# Side-chain variations on a minibinder against cHLP-A

The site on the cystatin fetuin-A-type domain of antihemorrhagic factor cHLP-A posed a mixed chemical problem. A binder had to cover nonpolar side chains spread over a helix, several strands and a loop, while accommodating the charged and polar groups beside them. The starting design approached this surface with two helices of a 64-residue chain.

Target sequence: QLGPNMDCNTKGTKDWADIGVRYINEHKLDGYKNALNIIKIFRLLPSDGRSVIVHFKLNLLETKCHVLDPTPVENCAVRQQHNHAVEMDCNVRIIHDIATFEDEVFVKCK

Starting design: PRRFTAEELRRFIPMLEVFLSTGNPAAIEAFEKALEVLRAQNEEVYREGVRTYEAVMRELRAAQ

In silico complex, binder last:
Amino acid sequence: QLGPNMDCNTKGTKDWADIGVRYINEHKLDGYKNALNIIKIFRLLPSDGRSVIVHFKLNLLETKCHVLDPTPVENCAVRQQHNHAVEMDCNVRIIHDIATFEDEVFVKCK
Amino acid sequence: PRRFTAEELRRFIPMLEVFLSTGNPAAIEAFEKALEVLRAQNEEVYREGVRTYEAVMRELRAAQ
Repeated sequence: QLGPNMDCNTKGTKDWADIGVRYINEHKLDGYKNALNIIKIFRLLPSDGRSVIVHFKLNLLETKCHVLDPTPVENCAVRQQHNHAVEMDCNVRIIHDIATFEDEVFVKCK
Repeated sequence: PRRFTAEELRRFIPMLEVFLSTGNPAAIEAFEKALEVLRAQNEEVYREGVRTYEAVMRELRAAQ
């Protein structure tokens, strides 16, 4: 069971979300990079004493930069289709190893 | 395990502060363990982390 919702508007929560966005764009085989729009849910899951587990839901906007474009996503303009941004929602889980500061990222988008 | 630059290490302070602020015992323990990692890699960043820890803990105690 997920823990209670936490504040989605802090610098820390954005930094966690940015890890997820980077992972999504780096593991997308074709199409356009996605930029972070909204952090909808941010939760801390129970720890096993070795790791911090973070779960969040992101709303992303498709940009004009292809995934193979080296341009950082923050410099990419939002793509428009029929006068609306192209949105994607993703669930992200990050397992942060306290001892190594390394992250394992799991993503599911619809 | 790789060594991180001071800039990289400083980013983890606000990231872990989010959890520390909940007052959850597991989150407090995680932050304290992370401080040990900071101390091993960069004393200056460690001291910044300790200042953050002490400030948050003071606020949590005052809210009780």

All structures and outcomes came from computational prediction, and none was measured in an experiment. Each design was made from the best design so far and compared with it. Target residues are labelled as such, and all others belong to the binder.

## V37->W

The mutation V37->W made the modelled interaction much weaker. Valine, in helix 2, had rested against target A99 and F101. With tryptophan, the binder could not be placed reliably, so there were no new contacts to interpret. The indole was plausibly too bulky to sit beside this target loop.

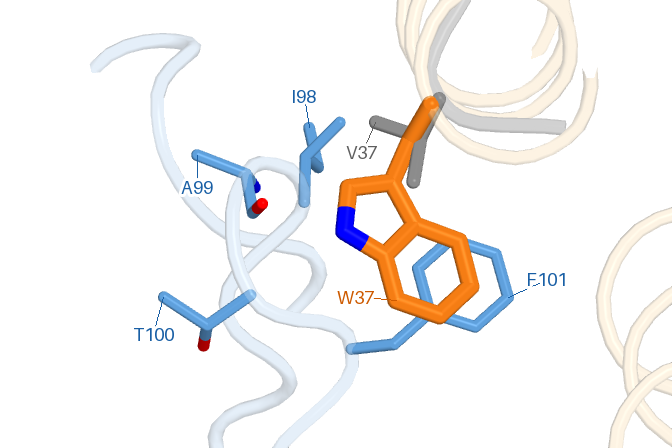
V37->W beside target I98, A99, T100 and F101, with the old side chain gray, the new one orange and target residues blue. These views use one predicted model apiece and draw its polar contacts as dashes; a bond that most other predictions lack is treated as absent in the text.

## F4->K

With F4->K, the modelled interaction stayed about the same. Lysine kept this loop position's contact with target F101 and added a salt bridge to target E102, while V18 and T22 lost contact with target M6. The new charge pair brought no net gain, and the mutation was not kept.

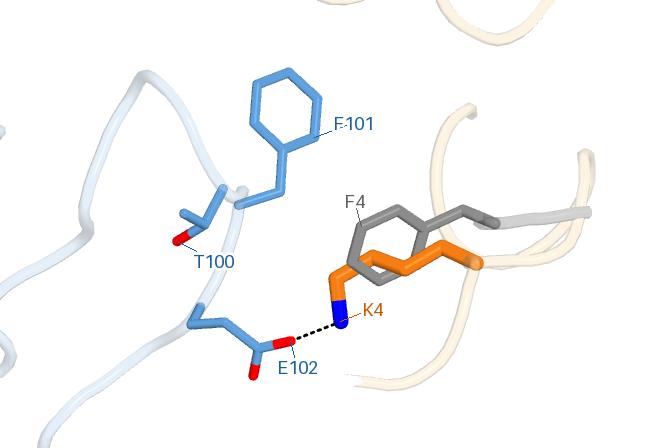
F4->K near target T100, F101 and E102.

## M15->N

M15->N weakened the modelled interaction sharply. Methionine, in helix 1, had lain against target D15 and W16, with a backbone hydrogen bond to the latter. Asparagine gave no dependable arrangement of the complex. A short polar amide was probably a poor substitute for a long nonpolar chain beside an indole ring.

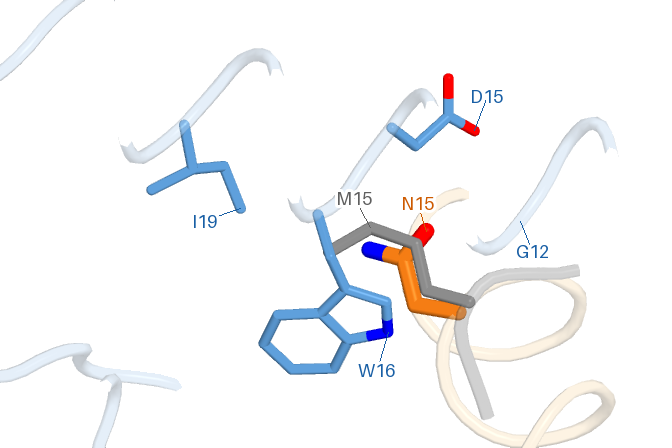
M15->N with target G12, D15, W16 and I19.

## M15->T

The modelled interaction also became much weaker with M15->T. The binder's placement was again uncertain. Threonine is short and branches close to the backbone, so it probably could not reproduce methionine's reach along target D15 and W16.

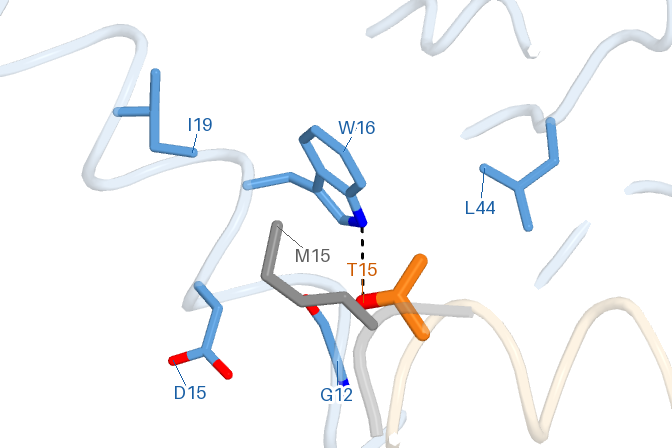
M15->T with target G12, D15, W16, I19 and L44.

## L9->M

L9->M gave a weaker modelled interaction. Leucine had touched target F101 from helix 1, whereas methionine found no consistent partner. F12 also lost target H96, and the contacts of V18 shifted. Leucine's compact shape may have suited this spot better than a flexible chain did.

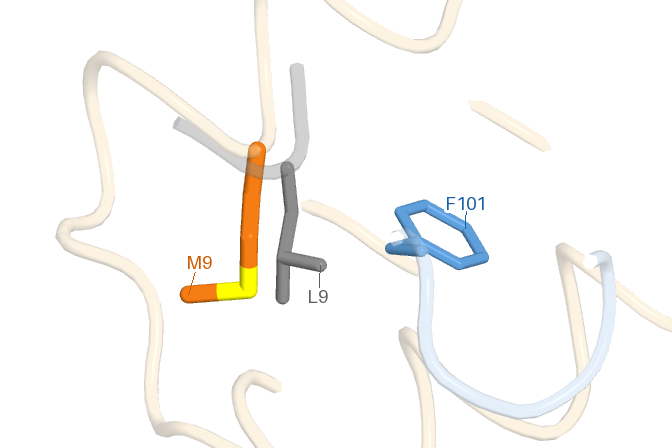
L9->M beside target F101.

## L16->Y

L16->Y made the modelled interaction much stronger. Leucine, in helix 1, had only grazed target W16. Tyrosine reached target V52, H96 and F101 and formed a hydrogen bond with the histidine. Its ring apparently filled underused space while its hydroxyl offered a polar partner. Although V18 lost some contacts, this became the best design so far, and Y16 was carried forward.

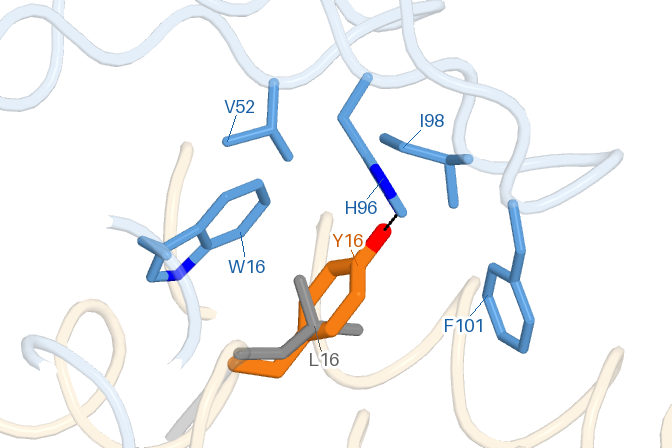
L16->Y among target W16, V52, H96, I98 and F101.

## F19->A

After F19->A, the modelled interaction was far weaker. From helix 1, phenylalanine had spanned target M6, W16, F42, L44, V52 and V54. Alanine retained only target L44. Removing the ring probably left a gap over the hydrophobic face of the strands.

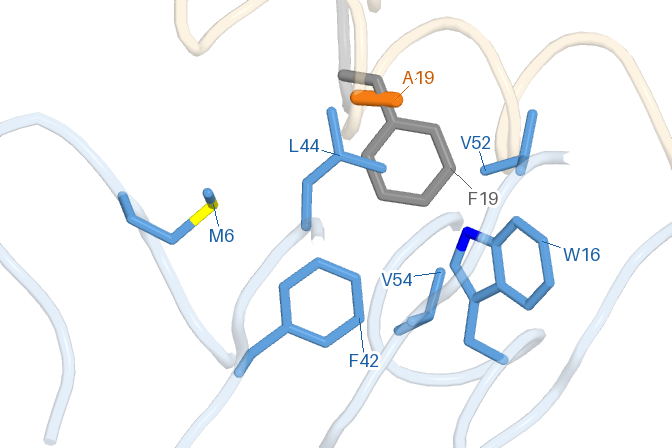
F19->A with target M6, W16, F42, L44, V52 and V54.

## P1->M

P1->M left the modelled interaction essentially unchanged and was not kept. Both residues touched target T100 from the tip of the binder's chain, and the longer side chain found no additional partner.

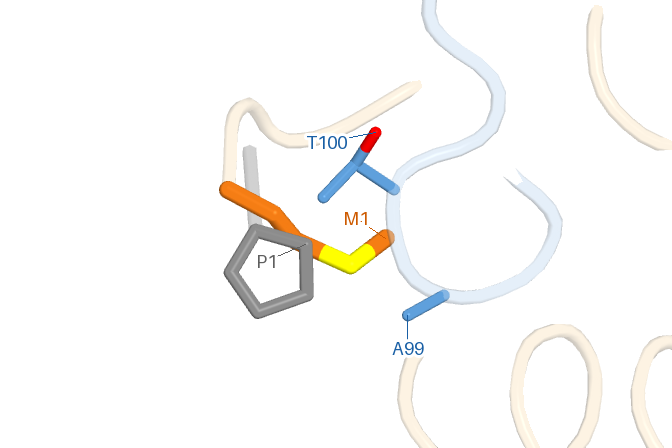
P1->M near target A99 and T100.

## V37->L

The modelled interaction weakened with V37->L. Leucine held on to target F101 but lost target A99, and L9, F12 and Y16 each gave up a contact. Since both side chains are nonpolar, shape was the likelier cause: leucine branches one carbon farther from the backbone than valine.

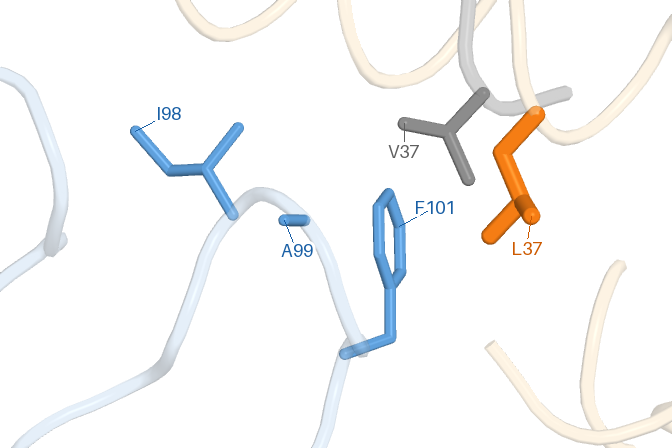
V37->L beside target I98, A99 and F101.

## R11->K and V37->M

Together, R11->K and V37->M weakened the modelled interaction. Arginine, in helix 1, had sat near the like charge of target R22, while lysine just brushed target D15. Methionine kept target F101 but traded target A99 for target T100. The loss of that alanine contact echoed the leucine design, although neither mutation could be blamed alone.

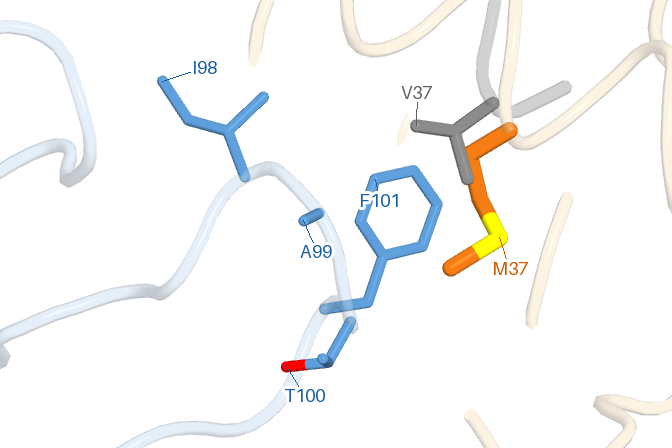
V37->M beside target I98, A99, T100 and F101.

## F12->M and Y16->H

Pairing F12->M with Y16->H produced a weaker modelled interaction. In helix 1, M12 kept target F101 but lost target H96. H16 still touched target F101 and hydrogen-bonded to target H96, but no longer reached target V52. Keeping the hydrogen bond was therefore not enough. Reduced aromatic surface may have mattered, though the two effects were not separated.

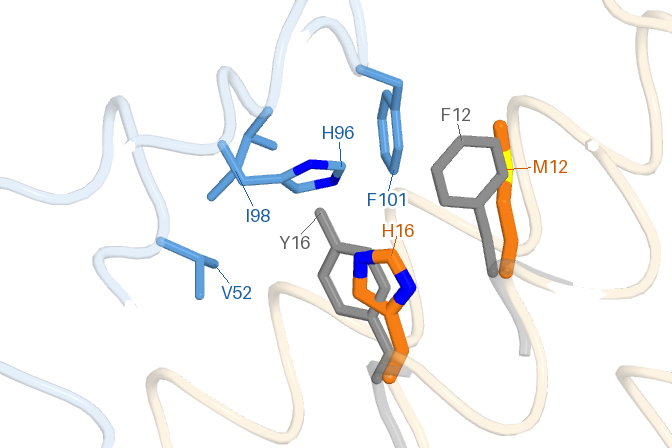
Y16->H and F12->M with target V52, H96, I98 and F101.

## N24->M and A27->F

The modelled interaction grew stronger with N24->M and A27->F. Loop residue N24 had lacked a regular partner, and methionine reached target P4. In helix 2, A27 had scarcely met target L44, whereas phenylalanine covered target L44, L45, P46 and V52. R11 also gained a salt bridge to target D18. Added nonpolar coverage plausibly helped, but neither mutation was tested alone. Both were carried forward in the new best design so far.

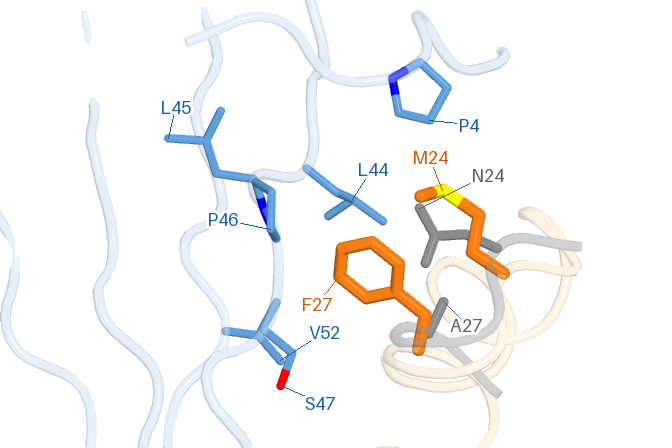
A27->F and N24->M with target P4, L44, L45, P46, S47 and V52.

## M15->I and A34->I

Combining M15->I with A34->I left the modelled interaction much weaker. The direct contacts did not explain this: I15 kept target D15, W16 and the backbone hydrogen bond, and position 34 in helix 2 still met target F101. Elsewhere, R11 lost its salt bridge to target D15 and L9 lost target F101, suggesting that one or both mutations had shifted the fit.

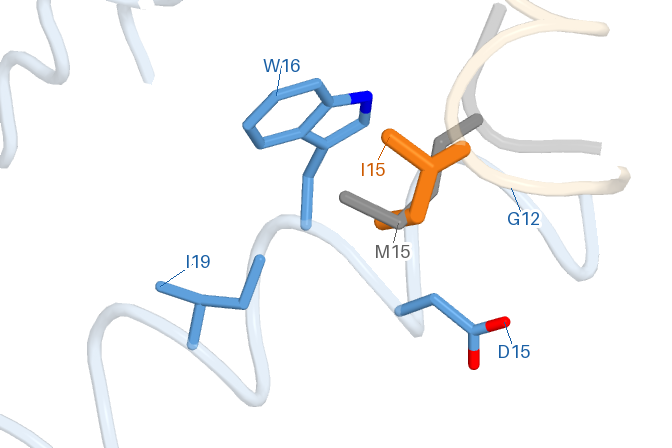
M15->I with target G12, D15, W16 and I19.

## V37->F

V37->F resulted in a weaker modelled interaction. The ring retained target A99 and F101 and added target T100, but F27, along the same helix, lost target P46. Accommodating the larger side chain may have nudged helix 2 out of a better position.

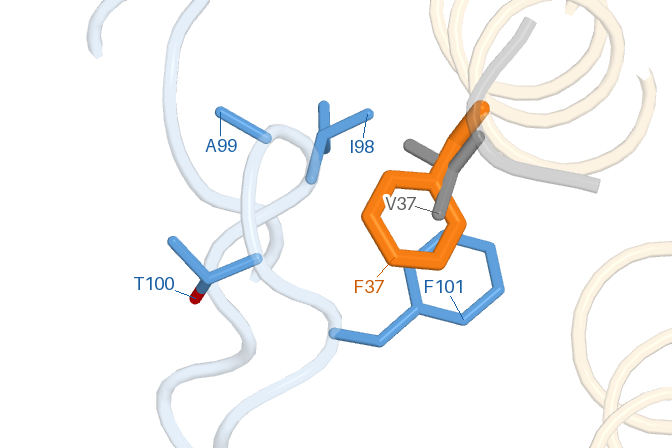
V37->F beside target I98, A99, T100 and F101.

## P1->S and P14->T

With P1->S and P14->T, the modelled interaction got weaker. Serine kept only a glancing contact with target T100, while threonine in helix 1 touched target K11 as proline had. R11 lost its salt bridges to target D15 and D18. Removing proline's backbone constraint might have altered the local geometry, but the responsible mutation remained unidentified.

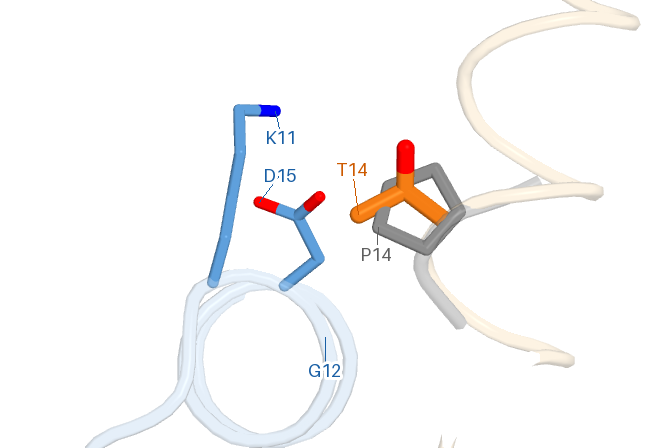
P14->T near target K11, G12 and D15.

## P1->M and F19->L

P1->M together with F19->L made little difference to the modelled interaction. M1 still touched target T100. L19 kept target L44 and V52 but lost target W16 and V54, while M15 gained target I19. Leucine apparently supplied enough hydrophobic bulk where alanine had not. Neither mutation was kept.

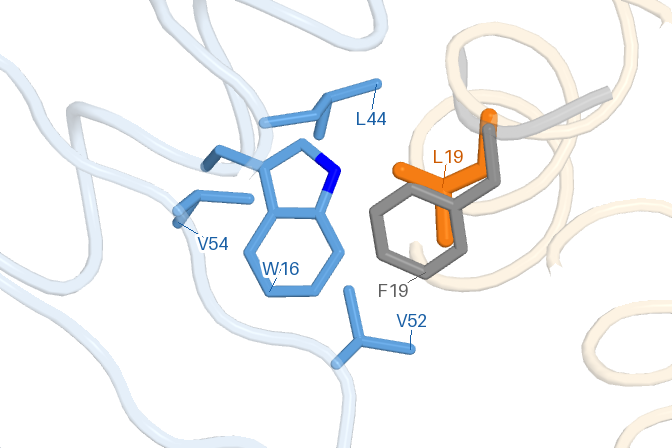
F19->L with target W16, L44, V52 and V54.

## V37->I

V37->I strengthened the modelled interaction. Like valine, isoleucine met target A99 and F101. A30 gained target I98, although L9 and L38 lost target F101. Isoleucine adds a carbon while preserving valine's branch at the beta carbon, which tryptophan, leucine, methionine and phenylalanine all lack. That shape probably suited the target loop, and I37 joined the best design so far.

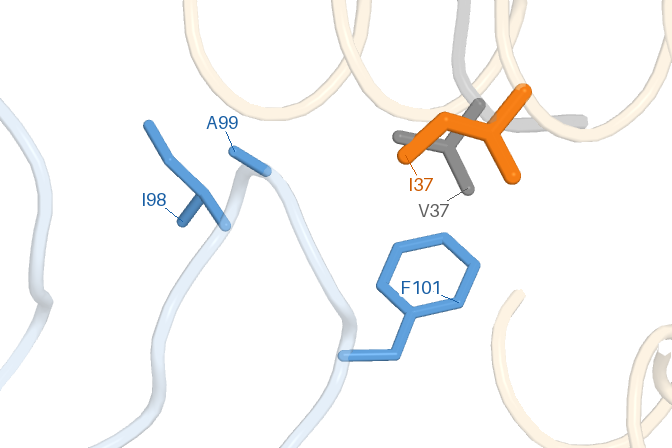
V37->I beside target I98, A99 and F101.

## M15->I

On its own, M15->I made the modelled interaction far weaker. Isoleucine preserved the contact and backbone hydrogen bond with target W16 but lost target D15, and F19 lost target V54. A new salt bridge between E17 and target K11 did not compensate. Alongside the asparagine and threonine designs, this suggested that methionine's long, unbranched shape mattered beyond its hydrophobicity.

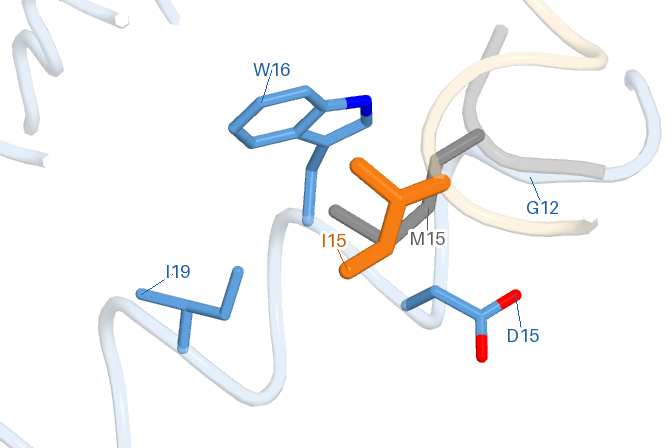
M15->I among target G12, D15, W16 and I19.

## R11->H

The modelled interaction held roughly steady with R11->H. Arginine's salt bridges to target D15 and D18 gave way to faint contacts with target K11 and D15. Those charge pairs seemingly contributed little, perhaps because water competes well for such groups. Arginine was retained.

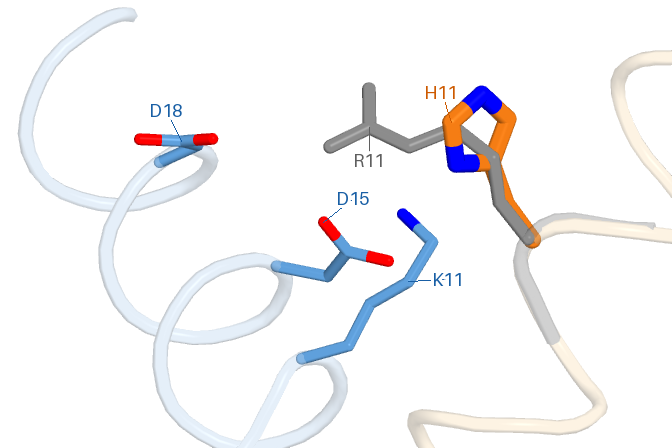
R11->H near target K11, D15 and D18.

## The resulting design

The best design overall carried L16->Y, N24->M, A27->F and V37->I. Its modelled interaction was much stronger than that of the starting design, and its interface was predicted with confidence.

Final design: PRRFTAEELRRFIPMYEVFLSTGMPAFIEAFEKALEILRAQNEEVYREGVRTYEAVMRELRAAQ

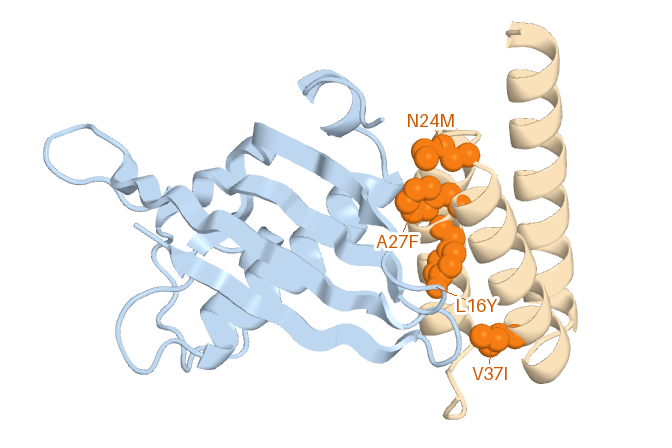
The whole final complex, with the target pale blue, the binder pale orange and side chains that differ from the start as orange spheres.

## What this target wanted from a binder

The predictions favored closely fitted nonpolar side chains from both helices. In helix 1, that meant flexible, unbranched methionine at position 15 against target D15 and W16, and tyrosine at 16, combining ring contacts with a hydrogen bond to target H96. Position 19 called for a substantial hydrophobe over the target strands, with leucine appearing able to stand in for phenylalanine. Leucine was preferred to methionine at 9.

In helix 2, the predictions favored a beta-branched hydrophobe at 37 against target A99 and F101, with isoleucine ahead of valine. Phenylalanine at 27 and methionine at loop position 24 were favored as a pair, extending coverage toward target P46 and P4.

The changes to avoid were short or branched residues at 15, truncation to alanine at 19, and aromatics or leucine at 37. Replacing F12 and Y16 together, or P1 and P14 together, was also disfavored. Gaining a salt bridge at 4 or losing those at 11 changed little, so predicted binding appeared to depend more on side-chain shape than on charge pairing.